The starting design is a 118-residue nanobody, modelled against an N-acetyltransferase domain-containing protein from Hyphomicrobiales.

Target sequence: MLVFGDKIAGYANYGRNRARSLHFDGEIYELYLRPEFQGLGFGRRLFAAARRDLMQSGLKSMVVWALSDNDPATEFYRALGGRMVARSSERFGPKALDKVAFAWTN

Starting nanobody: QVQLVESGGGLVRPGGSLRLSCAASGSTISDYRLGWYRQAPGKQRELVARIFIGGRTDYADSVKGRFTISRDNAKNAVYLQMNSLKPEDTAVYYCNAVYALLFQPEYWGQGTQVTVSS

In silico complex, binder last:
């Protein structure tokens, strides 16, 4: 996690997979960068660090969820070798939100 | 897409307590980092408390031990219990939600006024 005074540039929050219907070991719950730190390669570095720590903890496969209409996020995970393995739709209010899961097995 | 509406603000004397509520609509909050920020007149907005996916919390030093953030995913709401209030806590309090993955928007409420005064 990158930390900067009483503010952080970004962080990764990860652990065991929350989705009971998916048979993967780990999950990145959050991968966040403040806007001023985006586009500098920190996202890939945070992802790699989180994945390394998950693997060292015995969680070799993992998933990340992203909103399906967020092209930059889905492109980012696909470029990191993620494969789409699931789609989920949540109905809340007048429109359902679609999200997709990307997985890594190696 | 996400709308956040704060409530529970008001006038309270020093030493008193308030509980702020933030109701979310448009999405479930289970996939969001949630937080409370405040802004006093003439000052920049500052973090008060936030709660991450999985339950980890962060607090500003000035409120540690006095304020507690919590979430209720079933009610789609986040709360701020504020105890031992001081005049320095006077501010507009804002609810914040972030779908905490890269390139995702942050959402803000309209704010609720908290005034701590004799």
């Amino acid at each position: 996690m990158l930390v900067f005074g009483d503010k952080i540039a970004g962080y990764a929050n990860y652990g065991r997979n929350r989705a009971r219907s998916l048979h993967f070991d780990g999950e990145i719950y959050e991968l966040y960068l403040r806007p001023e730190f985006q586009g500098l390669g920190f996202g890939r570095r945070l992802f790699a660090a989180a994945r390394r720590d998950l693997m060292q903890s015995g969680l070799k496969s993992m998933v990340v969820w992203a909103l399906s209409d967020n092209d930059p996020a889905t492109e980012f995970y696909r470029a990191l070798g993620g494969r789409m393995v699931a789609r989920s739709s949540e109905r809340f209010g007048p429109k359902a939100l679609d999200k997709v899961a990307f997985a890594w097995t190696n | 897409q996400v709308q956040l509406v704060e409530s529970g603000g008001g006038l309270v004397r020093p030493g008193g307590s308030l509980r702020l509520s933030c109701a979310a609509s448009g999405s479930t909050i289970s996939d969001y980092r949630l937080g409370w920020y405040r802004q006093a007149p003439g000052k920049q907005r500052e973090l008060v408390a936030r709660i991450f996916i999985g339950g980890r919390t962060d607090y500003a030093d000035s409120v540690k031990g006095r304020f507690t953030i919590s979430r209720d995913n079933a009610k789609n709401a986040v709360y701020l219990q504020m105890n031992s209030l001081k005049p320095e806590d006077t501010a507009v309090y804002y609810c914040n939600a972030v779908y905490a993955l890269l390139f995702q928007p942050e959402y803000w409420g309209q704010g609720t006024q908290v005034t701590v005064s004799s």

Numbering is sequential along each chain and follows no antibody scheme. The nanobody's CDR3 lies along a target strand, pairing backbones at Leu31, and reaches the helix bearing Pro72, Ala73 and Phe76. CDR2 rests against the target's Tyr11, Asn13, Tyr29 and Glu30, while CDR1 forms salt bridges with its Arg18 and Lys99. All structures and effects on binding are computed estimates, and none has been measured.

Each mutant is built from, and compared with, the best design so far, called the reference. Replacements are always in the nanobody.

## Ser27Asp

Ser27, in CDR1, only grazes the target's Phe92 and Leu97. For Ser27Asp, predicted binding is higher, and the mutant becomes the reference. The aspartate rests against Leu97 and forms a salt bridge with the target's Lys99, a charge pairing unavailable to serine that probably explains the gain. The nanobody's Tyr99 and Leu102 also pick up contacts, with Lys99 and Gly43 respectively.

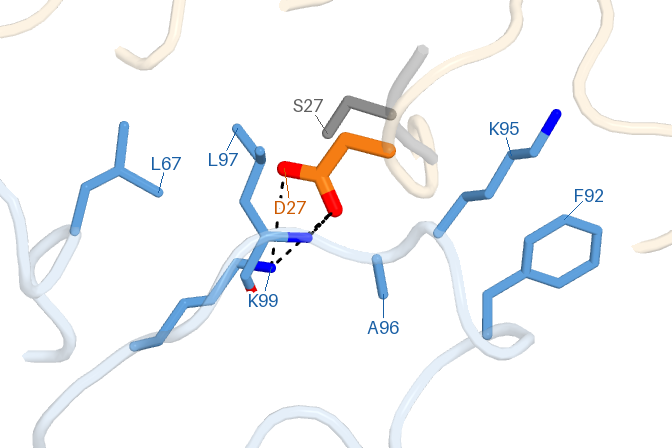
Ser27Asp near the target's Leu97 and Lys99, with the old side chain in gray, the new one in orange and target residues in blue. Throughout, dashed lines are the polar contacts of just the one model drawn; the text counts only contacts that most of the models share.

## Gly26His and Arg33Lys

In CDR1, Gly26 skims the target loop from Lys95 to Leu97, and Arg33 hydrogen-bonds to the target's Tyr11. The double mutant is predicted to associate far less readily than the reference, and cannot be placed reliably. Histidine may crowd the loop, or the shorter lysine may miss Tyr11; the two effects cannot be separated.

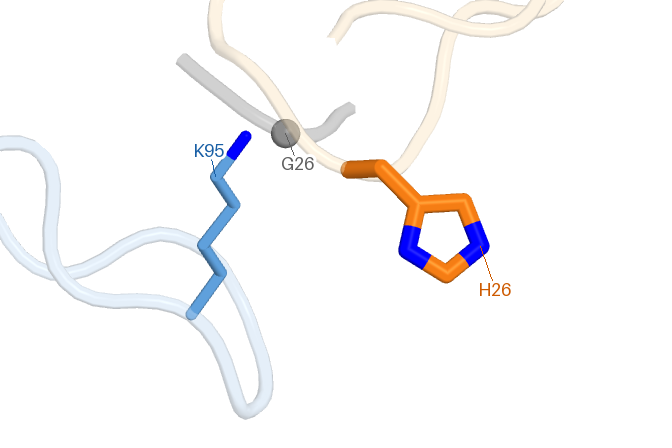
Gly26His beside the target's Lys95.

## Arg56Ser and Tyr99Arg

Arg56, in CDR2, touches the target's Met1. Tyr99, in CDR3, lies against the target's Leu67 and Lys99 and hydrogen-bonds to the Trp65 backbone. With both replacements made, the reference is expected to remain much the better binder. No convincing complex emerges. Exchanging an aromatic ring for a positive charge beside Lys99 is a plausible cause, although Arg56Ser may contribute.

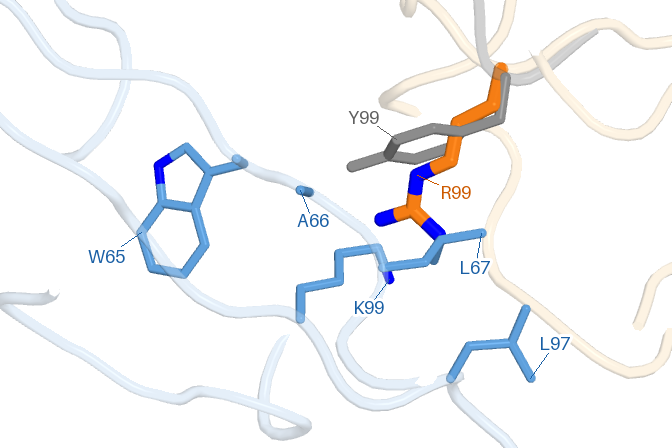
Tyr99Arg, overlaid on the earlier design's pose, near the target's Trp65, Leu67 and Lys99.

## Ser30Gln and Leu101Lys

Ser30, in CDR1, hydrogen-bonds through its backbone to the target's Arg18, while Leu101, in CDR3, sits among the target's Glu30, Leu31, Val64 and Ala66. Set against the reference, this mutant's predicted binding is judged better, and both replacements are carried forward.

Gln30 merely brushes Arg18, but Lys101 lies along Tyr29 and makes hydrogen bonds involving Tyr77 and the Trp65 backbone. The nanobody's Asp27 also gains contact with Ala96. Lysine may suit this site because it combines a hydrocarbon stem with a hydrogen-bonding tip, though neither replacement is tested alone.

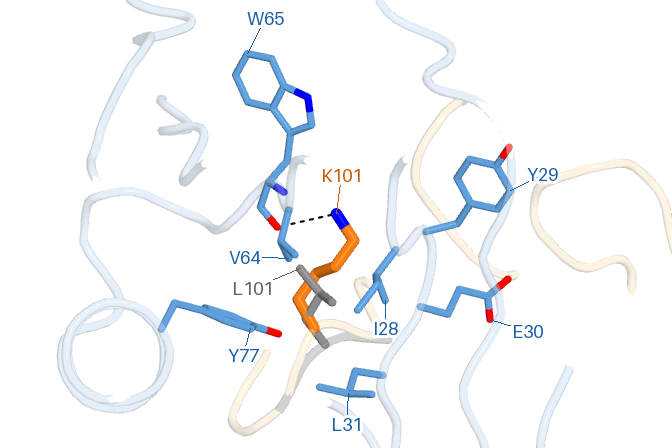
Leu101Lys among the target's Tyr29, Trp65 and Tyr77.

## Phe52Arg and Arg56Val

Within CDR2, Phe52 rests against the target's Tyr11 and Glu30, whereas Arg56 now has no persistent partner. For this pair, predicted binding is far lower, and the model finds no dependable arrangement. Loss of the phenyl ring is the likelier cause, even with Glu30 nearby to attract an arginine, but the valine cannot be excluded.

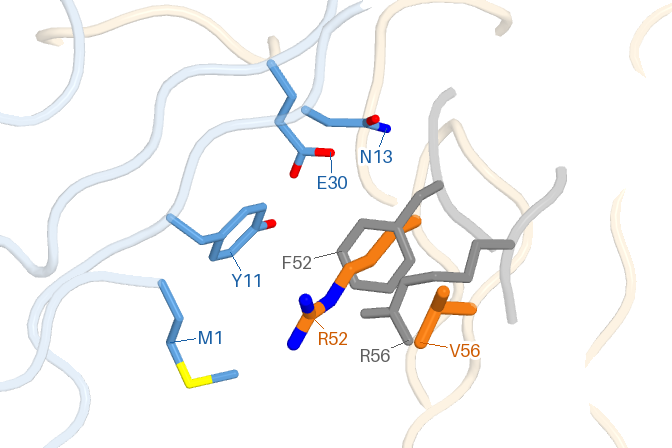
Phe52Arg and Arg56Val near the target's Met1, Tyr11, Asn13 and Glu30.

## Tyr99Arg and Leu102Val

Tyr99 now contacts the target's Ala66, Leu67 and Lys99. Leu102, also in CDR3, pairs backbones with the target's Leu31 and nestles among Leu31, Tyr32, Leu33 and Phe76. The mutant is expected to associate far less readily than the reference, and its position is unresolved. The shorter valine may underfill this hydrophobic patch, but Tyr99Arg, now common to two poorly ranked mutants, could suffice.

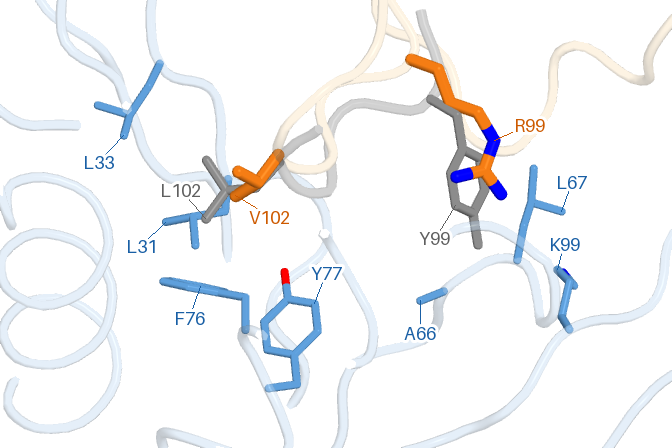
Leu102Val and Tyr99Arg with the target's Leu31, Leu33, Leu67, Phe76 and Lys99.

## Tyr99Ile

Here Tyr99 alone is replaced, removing the ring that lies against the target's Ala66, Leu67 and Lys99. If isoleucine takes its place, the reference is predicted to bind far better than the mutant, for which no credible pose is found. Hydrophobicity alone thus seems insufficient. The site probably needs tyrosine's flat ring or its hydroxyl, which both isoleucine and arginine lack.

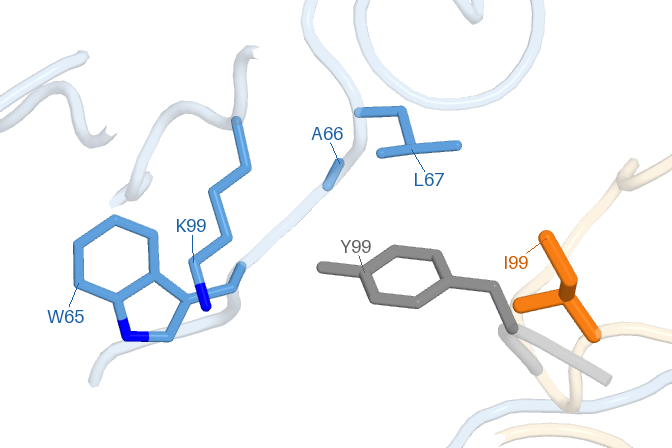
Tyr99Ile near the target's Ala66, Leu67 and Lys99.

## Ala100Trp

Ala100, in CDR3, fits against the target's Glu30 and Tyr32 and pairs backbones with Leu31. The tryptophan mutant is judged far worse in predicted binding, and the model cannot settle on a complex. Backbone pairing holds the chains close together here, probably leaving too little room for an indole ring.

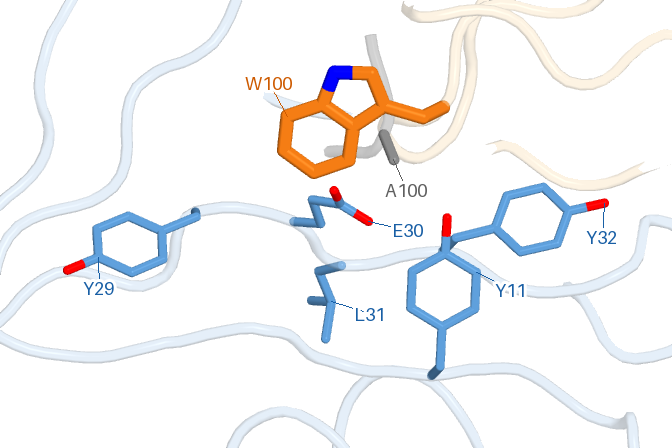
Ala100Trp beside the target's Glu30, Leu31 and Tyr32.

## Pro105Leu

Pro105, late in CDR3, touches the target's Leu67. For Pro105Leu, predicted binding is far higher, and this mutant becomes the reference. The leucine itself makes no lasting contact, but neighbouring Gln104 now lies against the target's Tyr32 and hydrogen-bonds to the Leu33 backbone. The benefit therefore appears indirect: removing proline's backbone constraint may let the loop settle more favorably.

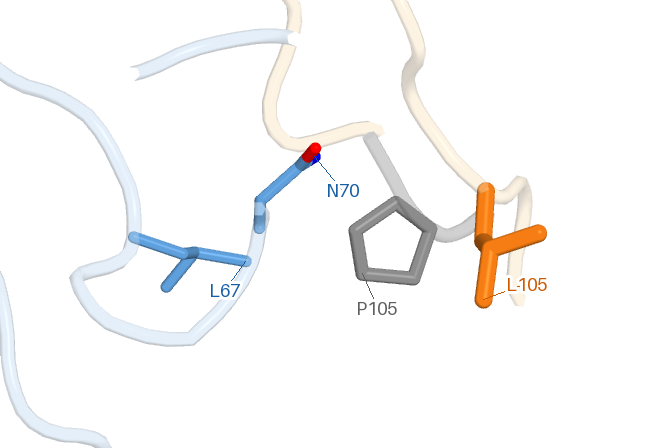
Pro105Leu near the target's Leu67 and Asn70.

## Asp27Gly and Leu102Arg

Asp27 holds the target's Lys99 in a salt bridge and touches Leu97, hydrogen-bonding to its backbone. Leu102 occupies the patch formed by the target's Leu31, Tyr32, Leu33, Gly43 and Phe76. The double mutant is predicted to associate far less readily than the reference.

Gly27 retains only glancing contacts. Arg102 keeps the backbone pairing but loses Tyr32 and Gly43, and CDR2 loosens its hold on the target's Glu30. The nanobody's Asp31 pairs with Lys99 but approaches the like-charged Glu90. Either the missing carboxylate or the charge in a hydrophobic patch could be responsible.

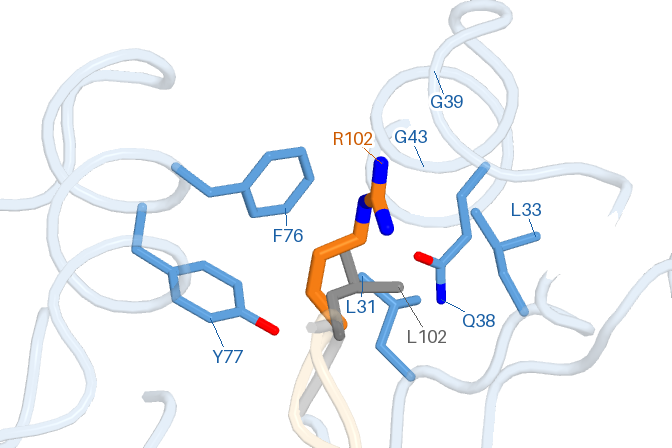
Leu102Arg among the target's Leu31, Leu33, Gly43 and Phe76.

## Phe103His

Phe103, in CDR3, covers the target's helical residues Pro72, Ala73 and Phe76, and its backbone hydrogen-bonds to Asn70. With histidine here, the reference is expected to be the better binder by a wide margin. His103 keeps Asn70 and Pro72 but loses Ala73 and Phe76, and the nanobody's Val98 and Glu106 part from the target's Tyr32. The smaller, more polar ring seems a poor cover for this nonpolar surface.

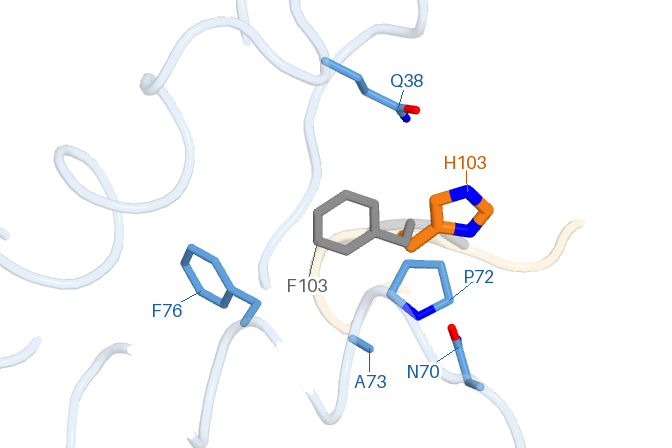
Phe103His against the target's Pro72, Ala73 and Phe76.

## Asp31Asn and Lys101Arg

Asp31, in CDR1, forms a salt bridge with the target's Arg18. Lys101 lies against the target's Tyr29 and Trp65 and hydrogen-bonds with Leu31, Trp65 and Tyr77. Compared with the reference, the mutant's predicted binding is judged far worse, with no trustworthy pose. Both replacements look conservative, yet asparagine forfeits a charge pair, and arginine's broad tip may not fit where leucine and lysine do. Either could explain the result.

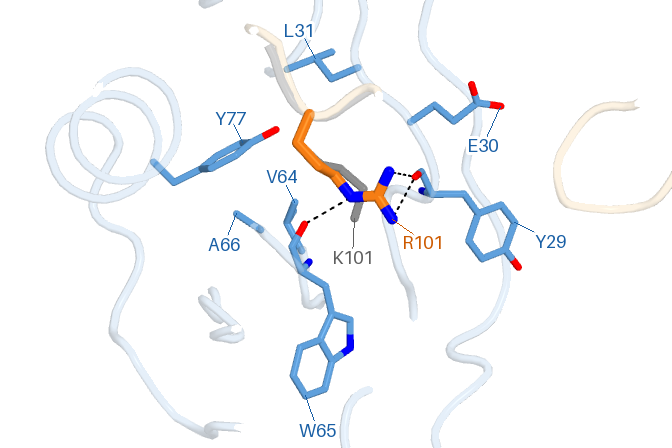
Lys101Arg among the target's Tyr29, Leu31, Trp65 and Tyr77.

## Ile53Asn

Ile53, in CDR2, leans on the target's Tyr29 and Glu30, while its backbone hydrogen-bonds to Asn13 and Glu30. For Ile53Asn, predicted binding is far lower, and the nanobody's placement becomes uncertain. Asparagine could in principle make the same backbone bonds, so the loss of nonpolar bulk against Tyr29 is the more probable cause.

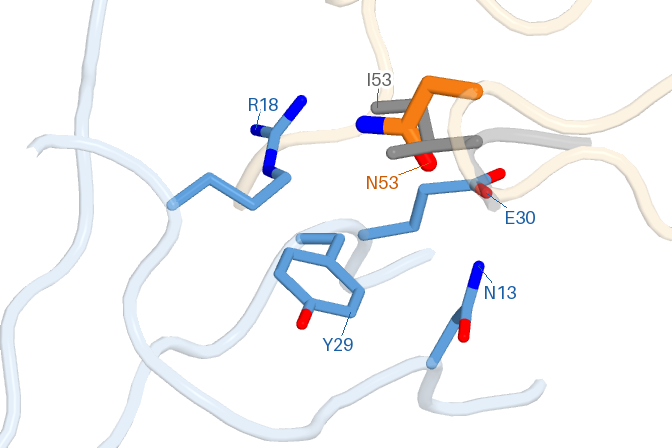
Ile53Asn, overlaid on the earlier design's pose, near the target's Asn13, Tyr29 and Glu30.

## Phe103Lys

This replacement again removes the ring covering the target's Pro72, Ala73 and Phe76. The lysine mutant is expected to associate far less readily than the reference, and yields no well-defined complex. Together with the histidine result, this suggests that the helix calls for a broad hydrophobic partner, which a slender, charged chain cannot supply.

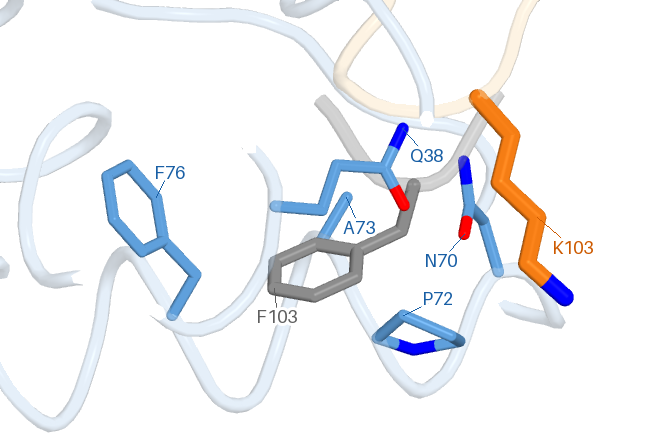
Phe103Lys near the target's Asn70, Pro72, Ala73 and Phe76.

## Asp27Leu

Asp27, which engages the target's Leu97 and Lys99, is now replaced on its own. If leucine is introduced, the reference is predicted to remain far the better binder. Leu27 finds no stable partner, and the nanobody's Tyr99 also loses Lys99. New contacts from the nanobody's Asp31 to Lys99 and from Leu105 to Leu67 apparently do not compensate. The results with serine, glycine and leucine are all consistent with a preference for a carboxylate here.

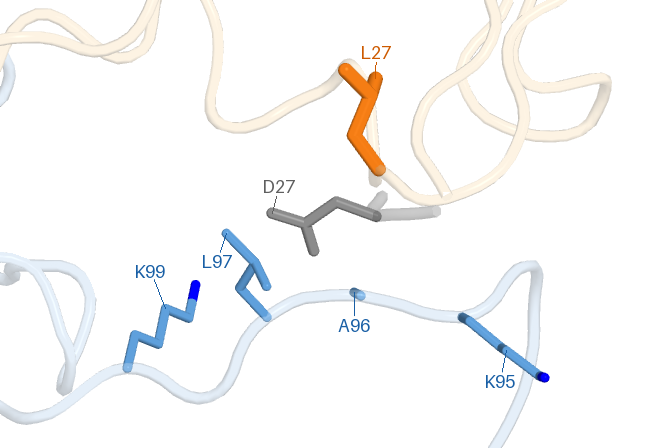
Asp27Leu beside the target's Ala96, Leu97 and Lys99.

## Gln104Lys

Gln104, in CDR3, lies against the target's Tyr32 and hydrogen-bonds to the Leu33 backbone. Assessed against the reference, the lysine mutant is judged far worse in predicted binding. Lys104 keeps Tyr32 but loses the hydrogen bond. CDR1 gains polar contacts with the target's Arg18, Glu30 and Lys99, while the nanobody's Phe52 leaves Tyr11 and Glu30. The glutamine amide may help fix the whole nanobody's orientation.

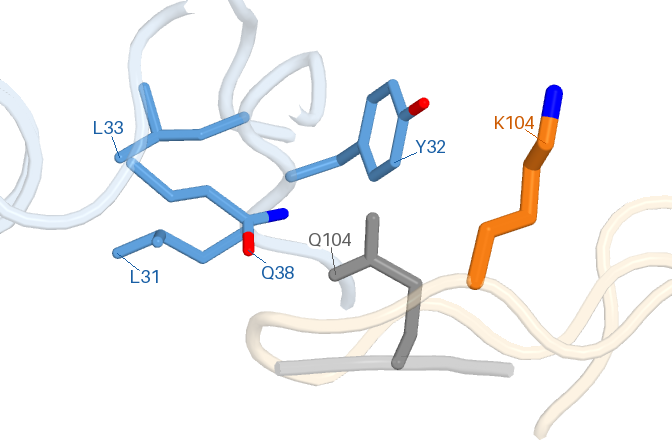
Gln104Lys near the target's Tyr32 and Leu33.

## What the target favors

The best design carries Ser27Asp, Ser30Gln, Leu101Lys and Pro105Leu. It has a confidently modelled interface and is predicted to bind far better than the starting nanobody.

Final nanobody: QVQLVESGGGLVRPGGSLRLSCAASGDTIQDYRLGWYRQAPGKQRELVARIFIGGRTDYADSVKGRFTISRDNAKNAVYLQMNSLKPEDTAVYYCNAVYAKLFQLEYWGQGTQVTVSS

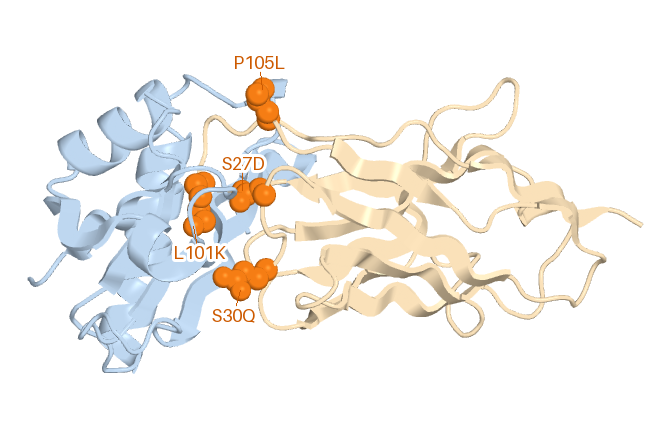
The final complex, with the target in pale blue, the nanobody in pale orange and side chains that differ from the start as orange spheres.

The predictions favor a CDR3 that pairs backbones with the target's Leu31 and presents closely fitted side chains. These are tyrosine at 99 against Leu67, a small residue at 100, phenylalanine at 103 on the helix, and glutamine at 104 reaching the Leu33 backbone. Leucine is preferred to proline at 105, apparently for the loop's sake. Outside CDR3, they favor aspartate at 27 facing the target's Lys99, and nonpolar isoleucine at 53 against Tyr29.

Lys101, Leu102, Phe52, Asp31 and Arg33 also carry the nanobody's side of the interface and seem worth keeping, though each is only ever changed alongside another residue. The predictions argue against bulk at 100, loss of the ring at 99, polar side chains at 53 or 103, lysine at 104, and removal of the negative charge at 27.